# Side-chain chemistry at a minibinder interface with a NIPSNAP domain

The site on this NIPSNAP domain-containing protein from Chloroflexota posed a mixed chemical problem. Hydrophobic side chains lay among charged groups and exposed loop backbone, so a binder had to cover nonpolar surface without stranding polar atoms.

Target sequence: MFLIRRSFKIQQGKAREAAEIITQIGRGYESLDQRRPVRVYLSGTTVPGPADTVYMEWTEEALMSAYREGNEAPDWLLDLFGKLEKIQISTEIEFFEMYSGQ

Starting minibinder, 93 residues: GKMTYREIYRKMKQINKLADEAVEEVGLDKFDGVNVVLNPNSDGTATVFIVAKDPDDPDGYLAFTLTLPLTTPLPTVAALLRAFAREVKRALQ

Predicted complex (target, then binder):
């Protein structure tokens, strides 16, 4: 079991706007059966952490590319990414193997 | 020029297809647990990961990486991915 985390550096003051868009993207992936349940987190606003940062996390049983054959993004999902692009500074991805002794 | 998200998405689909073709061509798809993972980086590059089960550790995985500019012409991408897949195969043998 793997945890995948994507972090988004957002323009100052727009983290909640970004979190809303990222949540819509996550529900989109879920409705397409392209991703297991997505969770969205904010940090550096009301809790200690990196400023203006939003996280998207999900789990997978195997590491798989979002760009794999059969994983097609419809126009409405690409439009959501287009909206996010306007307020996003950068994005990074992290992969975690979940410790099996738990 | 800066690529739009739609242009990045389309290029990533093309790179992924070429990566899958390279893995199959060199016979790496027959190794245990082999998967291709792609990520577009914020600096205008893409990273291709080939992940495989470690032949020396039944609970372990190995990850191999190739990073290339998103502007790389597709014939060059195909050649780089083929060479990369061969190197990974050698490391797993």
């Amino acid at each position: 079991m793997f945890l995948i985390r994507r972090s988004f550096k957002i323009q100052q003051g727009k983290a909640r706007e970004a979190a809303e868009i990222i949540t819509q993207i996550g529900r989109g992936y879920e409705s397409l059966d392209q991703r297991r349940p997505v969770r969205v987190y904010l940090s550096g606003t009301t809790v200690p952490g990196p400023a203006d940062t939003v996280y998207m996390e999900w789990t997978e049983e195997a590491l798989m590319s979002a760009y794999r054959e059969g994983n097609e993004a419809p126009d409405w999902l690409l439009d959501l990414f287009g909206k996010l692009e306007k307020i996003q500074i950068s994005t990074e991805i992290e992969f975690f193997e979940m410790y099996s002794g738990q | 020029g800066k690529m739009t998200y739609r242009e990045i998405y389309r290029k990533m689909k093309q790179i992924n297809k070429l990566a899958d073709e390279a893995v199959e061509e060199v016979g790496l798809d027959k190794f245990d647990g082999v998967n291709v993972v792609l990520n577009p980086n914020s600096d205008g590059t893409a990273t291709v990961f080939i992940v495989a089960k470690d032949p020396d550790d039944p609970d372990g995985y190995l990850a191999f990486t190739l990073t290339l500019p998103l502007t790389t012409p597709l014939p060059t991408v195909a050649a780089l991915l083929r060479a990369f897949a061969r190197e990974v195969k050698r490391a797993l043998q």

All structures and binding outcomes described here were computational predictions rather than measurements. Each mutant was compared with its parent, the best design up to that point. Mutations were always in the binder, and residues given three-letter names belong to the target unless labelled otherwise.

## The first helix and the sheet

The first mutant combined threonine 4 to phenylalanine, methionine 12 to tyrosine, valine 37 to isoleucine and leucine 38 to glycine. Predicted binding was far weaker. Positions 12 and 37 kept their partners, while binder Tyr61 left Phe2. Glycine may have loosened the strand, but the contacts explained little.

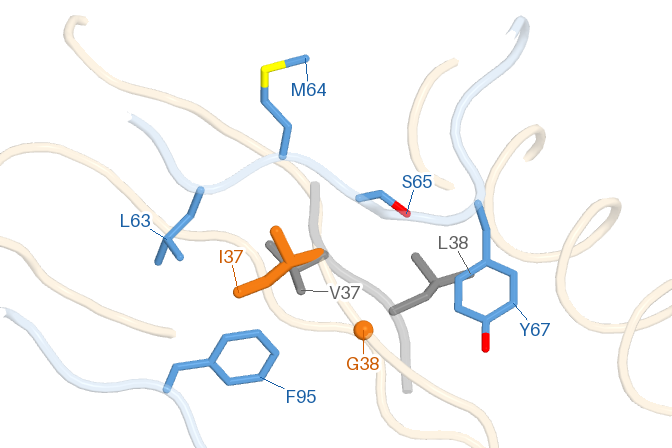
Valine 37 to isoleucine and leucine 38 to glycine near Leu63, Tyr67 and Phe95, with old side chains gray, new ones orange and target residues blue. Only one of the repeated predictions is pictured each time, with dashes for its possible hydrogen bonds; the discussion ignores those that don't recur across predictions.

Methionine 3 to tryptophan, tyrosine 5 to tryptophan and arginine 6 to glutamine gave a poorer predicted binder. Nonpolar contacts survived, but position 5 lost its backbone hydrogen bond to Glu85, and position 6 its salt bridges with Asp75 and Asp79.

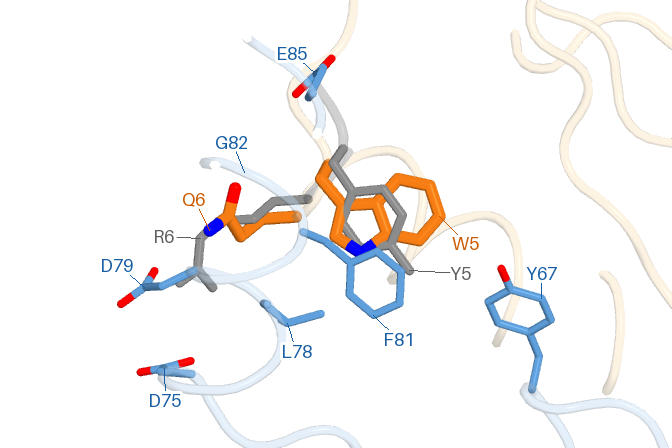
Tyrosine 5 to tryptophan and arginine 6 to glutamine beside Asp75, Asp79 and Phe81.

Tyrosine 5 to proline, valine 37 to leucine, serine 42 to threonine and phenylalanine 49 to tryptophan were predicted to improve binding, and this mutant became the parent. Proline, which suits the start of a helix, rested against Phe81 and Glu85. The other new side chains kept their predecessors' partners, leucine and tryptophan perhaps covering Phe95 more fully. No mutation could be credited alone.

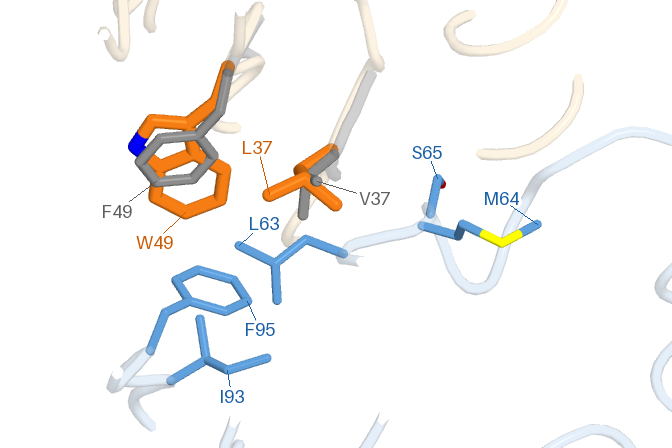
Valine 37 to leucine and phenylalanine 49 to tryptophan near Leu63, Met64 and Phe95.

## Around the Tyr67 loop

Tyrosine 9 to glutamate, asparagine 16 to valine and tryptophan 49 to isoleucine had a strongly negative predicted effect. The tyrosine had touched Leu78 and hydrogen-bonded to the backbone of Asn71 and Ala73. Glutamate did neither and placed a probably repulsive charge near Glu72, while valine could not keep the hydrogen bond to Ser65.

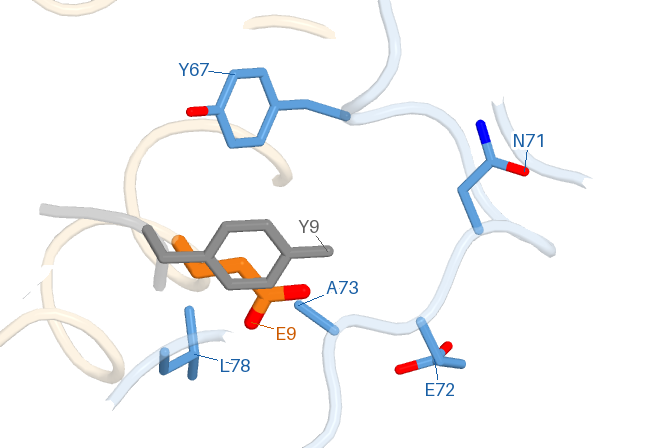
Tyrosine 9 to glutamate among Tyr67, Glu72, Ala73 and Leu78.

Predicted binding was weaker with lysine 2 to glycine, arginine 6 to alanine, methionine 12 to glycine and leucine 38 to serine. The salt bridges to Asp75 and Asp79 disappeared, and positions 12 and 38 largely withdrew from Tyr67. Glycine may also have destabilized the helix.

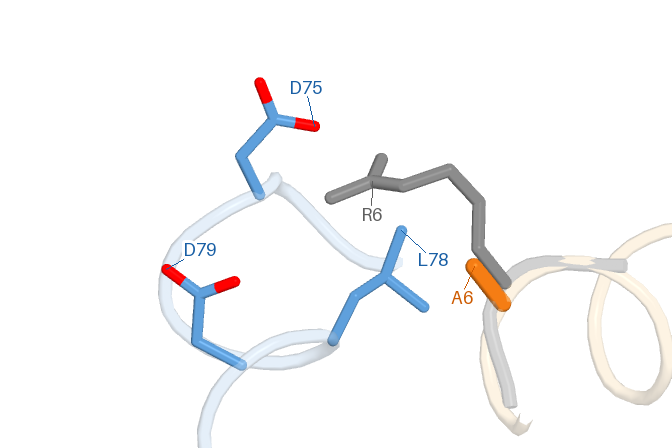
Arginine 6 to alanine beside Asp75, Leu78 and Asp79.

Proline 5 to leucine, arginine 6 to phenylalanine and lysine 13 to tryptophan produced a much poorer predicted binder. The lysine had paired with Glu72 and donated hydrogen bonds to the backbone of Tyr67, Arg68 and Asn71. Tryptophan lay along the loop without these bonds, suggesting that bulk could not replace polar recognition.

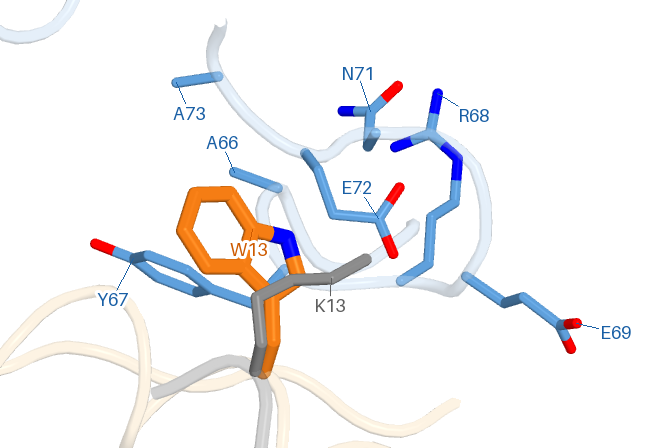
Lysine 13 to tryptophan near Tyr67, Arg68, Asn71 and Glu72.

## The target's strands and their surroundings

For leucine 38 to alanine, asparagine 39 to aspartate and tyrosine 61 to arginine, the predicted effect was positive, and all were carried into the new parent. Aspartate turned a hydrogen bond with the target's Arg6 into a salt bridge. At position 61, where tyrosine had lacked a lasting partner, arginine lay against Phe2 and paired with Glu97. Charge complementarity probably contributed, although the two pairs were not introduced separately.

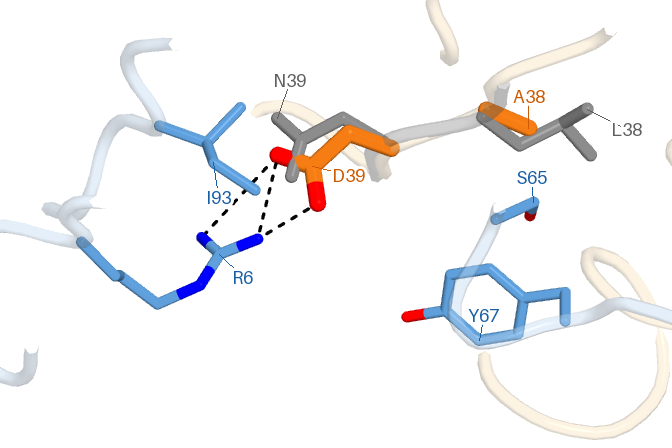
Asparagine 39 to aspartate and leucine 38 to alanine near the target's Arg6, Tyr67 and Ile93.

Arginine 10 to methionine, lysine 13 to arginine, leucine 37 to phenylalanine and aspartate 39 to valine were predicted to impair binding severely. Valine removed the counter-charge for the target's Arg6, and position 37 lost Met64. Arginine at 13 paired with Glu72 but missed the Tyr67 backbone.

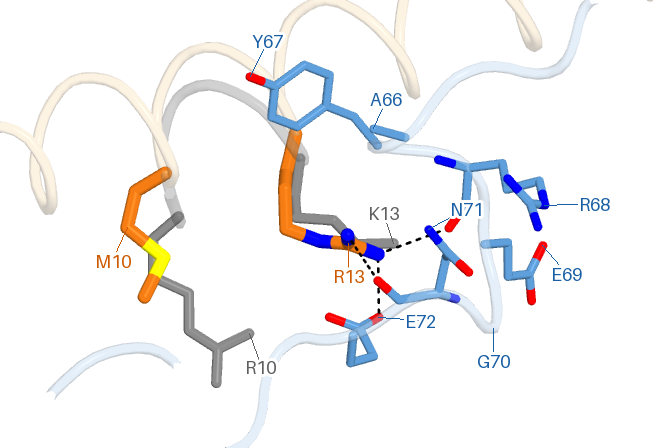
Lysine 13 to arginine and arginine 10 to methionine with Tyr67, Asn71 and Glu72.

Valine 36 to serine, tryptophan 49 to isoleucine and arginine 61 to lysine made predicted binding far weaker. Lysine retained the Glu97 salt bridge but not the Phe2 contact, which arginine's flat guanidinium group may suit better. Isoleucine still reached Phe95, though with no ring to offer.

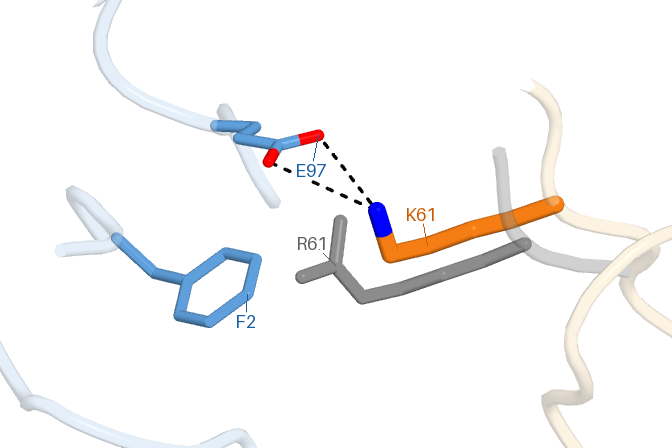
Arginine 61 to lysine beside Phe2 and Glu97.

Phenylalanine 31 to leucine, glycine 33 to glutamate, alanine 63 to serine and threonine 67 to isoleucine left predicted binding essentially unchanged, and the parent was kept. None of these binder positions engaged the target before or after.

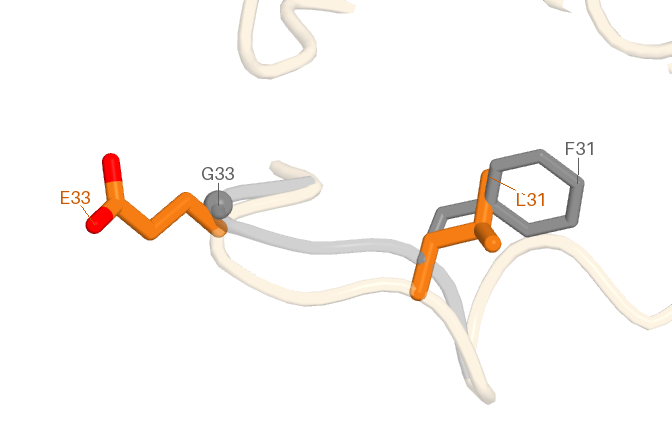
Phenylalanine 31 to leucine and glycine 33 to glutamate, with no target residue near enough to draw.

## The Ser65 region and neighbouring surfaces

A mutant carrying arginine 6 to lysine, asparagine 16 to glutamate, valine 36 to leucine and arginine 61 to glutamine was a much poorer predicted binder. Positions 6 and 16 preserved their bonds to Asp75 and Ser65, respectively. Neutral glutamine lost the Glu97 salt bridge and only grazed Phe2, making it the likeliest cause.

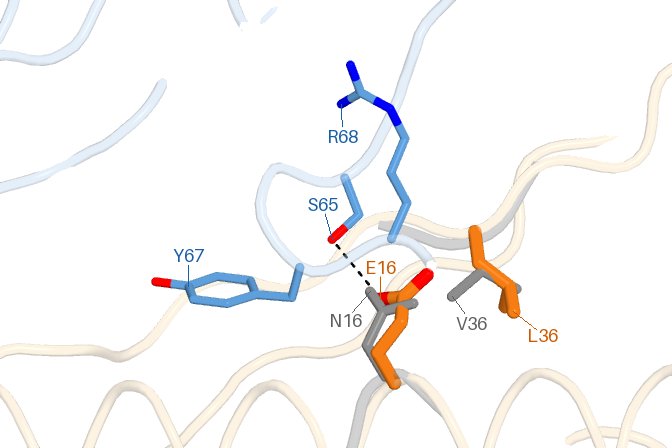
Asparagine 16 to glutamate and valine 36 to leucine near Ser65, Tyr67 and Arg68.

The predicted effect of tyrosine 9 to phenylalanine, asparagine 16 to glutamate and leucine 37 to tyrosine was negative. Without its hydroxyl, the ring at 9 could not bond to the Ala73 backbone, and it also left Phe81. Tyrosine at 37 additionally reached Ser65 and Ile93, apparently without compensating.

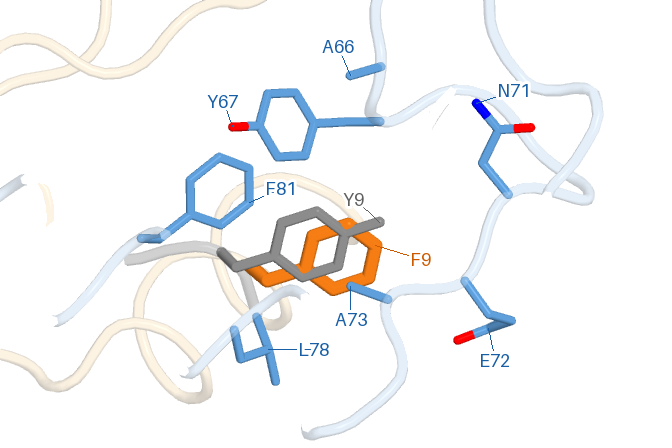
Tyrosine 9 to phenylalanine among Tyr67, Ala73, Leu78 and Phe81.

Asparagine 35 to alanine, leucine 62 to arginine and arginine 86 to glutamate had a neutral predicted effect and were not retained. Position 35 merely brushed Leu63 in either form, and the others stayed out of the interface.

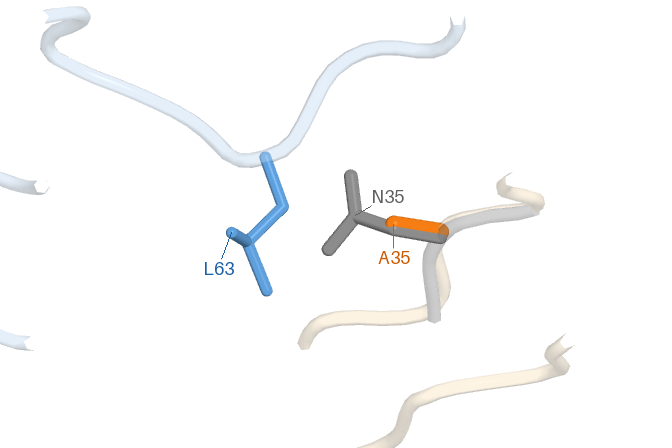
Asparagine 35 to alanine beside Leu63.

With arginine 6 to leucine, arginine 10 to asparagine, asparagine 35 to serine and alanine 38 to glutamine, predicted binding hardly moved, so the parent stood. Leucine kept the Leu78 contact without the Asp75 salt bridge. Either that bridge was dispensable, or new hydrogen bonds from serine to the Leu63 backbone and glutamine to Ser65 offset its loss.

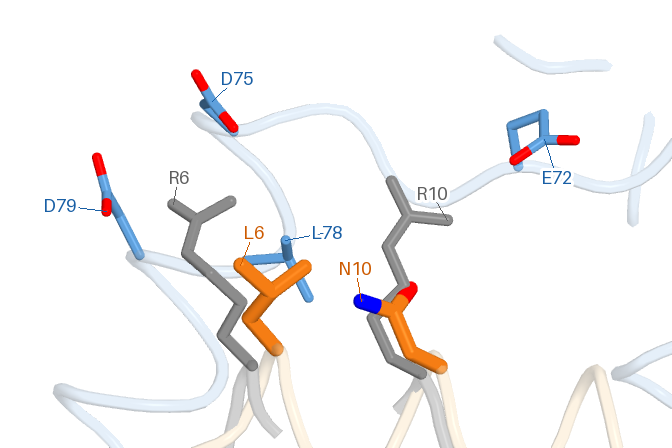
Arginine 6 to leucine and arginine 10 to asparagine near Glu72, Asp75 and Leu78.

Asparagine 16 to glutamine, asparagine 35 to alanine and alanine 38 to leucine yielded a comparable predicted binder, which was not adopted. Glutamine preserved the amide's contacts with Ser65 and Tyr67. Leucine regained Tyr67 without evident effect, suggesting that position 38 had contributed little to the earlier gain.

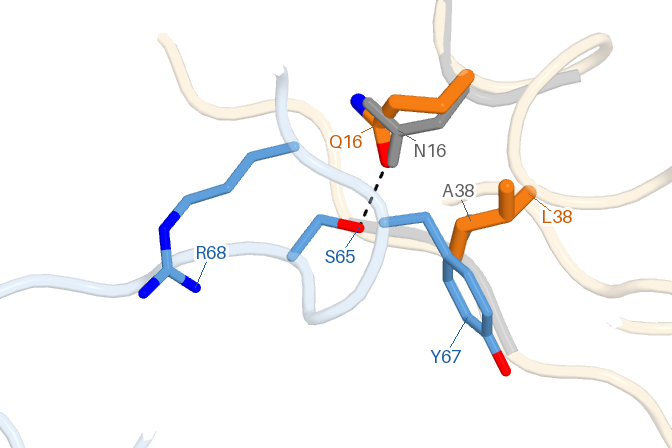
Asparagine 16 to glutamine and alanine 38 to leucine beside Ser65 and Tyr67.

## The helical face from Leu78 to Tyr67

Arginine 6 to isoleucine, arginine 10 to methionine and arginine 61 to lysine were predicted to impair binding greatly. Isoleucine gave up the Asp75 salt bridge, and lysine again held Glu97 without Phe2. Since leucine had been tolerated at 6, suspicion fell on position 61, although isoleucine also suits helices less well.

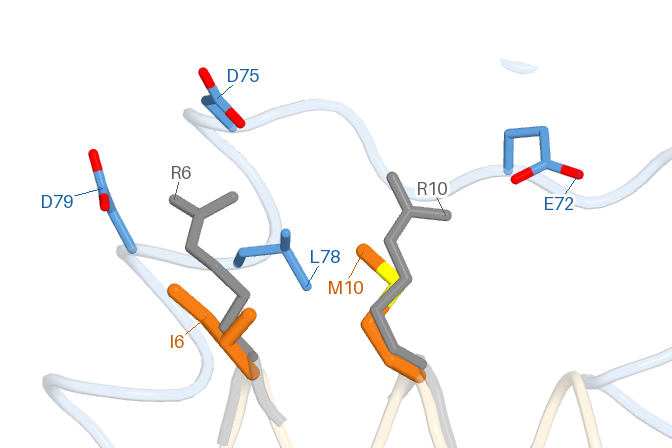
Arginine 6 to isoleucine and arginine 10 to methionine near Asp75, Leu78 and Asp79.

Tyrosine 9 to histidine, arginine 10 to methionine, alanine 38 to valine and tryptophan 49 to tyrosine led to weaker predicted binding. The smaller histidine reached neither Phe81 nor the hydrogen bond to Ala73, a plausible cause. Position 49 stayed on Phe95, and valine settled against Tyr67.

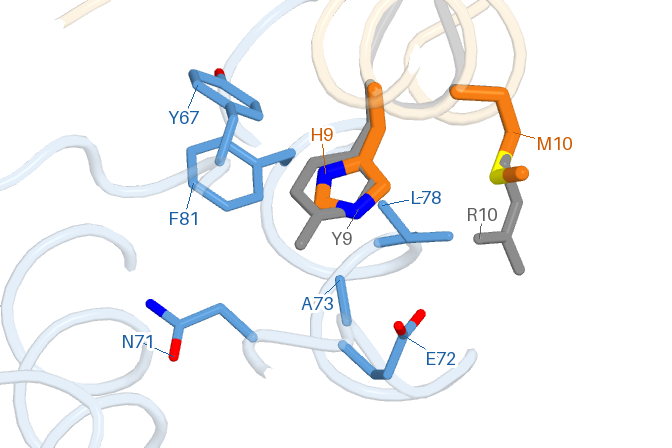
Tyrosine 9 to histidine and arginine 10 to methionine near Tyr67, Ala73 and Phe81.

Arginine 10 to lysine, asparagine 16 to glutamine, asparagine 35 to alanine and alanine 52 to glycine made no appreciable difference to predicted binding, leaving the parent in place. Glutamine again maintained the Ser65 hydrogen bond, alanine at 35 leaned on Leu63, and positions 10 and 52 had no persistent partner.

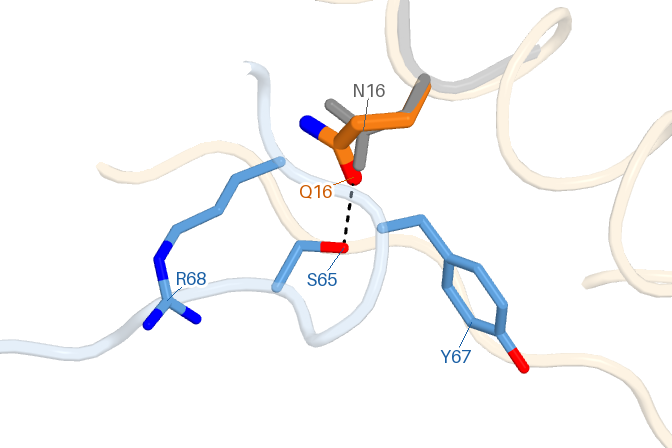
Asparagine 16 to glutamine beside Ser65, Tyr67 and Arg68.

Together, arginine 6 to glutamine, tyrosine 9 to tryptophan, lysine 13 to alanine and leucine 37 to tyrosine had a large negative predicted effect. The new rings touched more of the target, but positions 9 and 13 lost their hydrogen bonds to the loop backbone. The Asp75 salt bridge and the bond from binder Asn16 to Ser65 also vanished. Broader coverage seemed a poor exchange for these polar contacts.

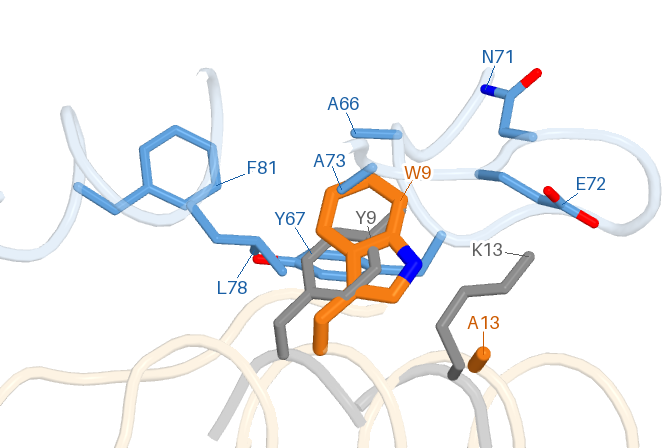
Tyrosine 9 to tryptophan and lysine 13 to alanine among Tyr67, Asn71, Ala73 and Phe81.

## The complete interface

The best design combined tyrosine 5 to proline, valine 37 to leucine, leucine 38 to alanine, asparagine 39 to aspartate, serine 42 to threonine, phenylalanine 49 to tryptophan and tyrosine 61 to arginine. It was a far better predicted binder than the starting design, and its interface was modelled with confidence.

Final sequence: GKMTPREIYRKMKQINKLADEAVEEVGLDKFDGVNVLADPNTDGTATVWIVAKDPDDPDGRLAFTLTLPLTTPLPTVAALLRAFAREVKRALQ

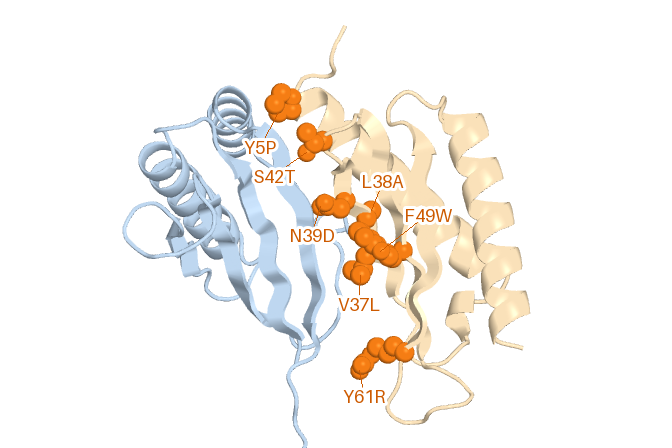
The final complex, with the target pale blue, the binder pale orange and side chains that differ from the start as orange spheres.

Because mutations came in groups, preferences at single positions remained inferences. On the binder's helix, the predictions favored hydrogen-bond donors fitted to the Tyr67 loop: tyrosine at 9, lysine at 13 and an amide at 16. Binder Met12 and Pro40 covered Tyr67 itself, while binder Pro5 and Arg6 met the target's helix.

On the sheet, the predictions favored leucine at 37 against Leu63, Met64 and Phe95, and tryptophan at 49 on Phe95. They also favored matched charges, with aspartate at 39 facing the target's Arg6 and arginine at 61 engaging both Phe2 and Glu97. Binder positions 10, 35 and 38 accepted several side chains. The changes to avoid were those that accompanied weaker predicted binding: glycine at 12 or 38, aromatic rings at 37, isoleucine at 49, lysine or glutamine at 61, and replacements at 9 or 13 that sacrificed hydrogen bonds to the target's backbone.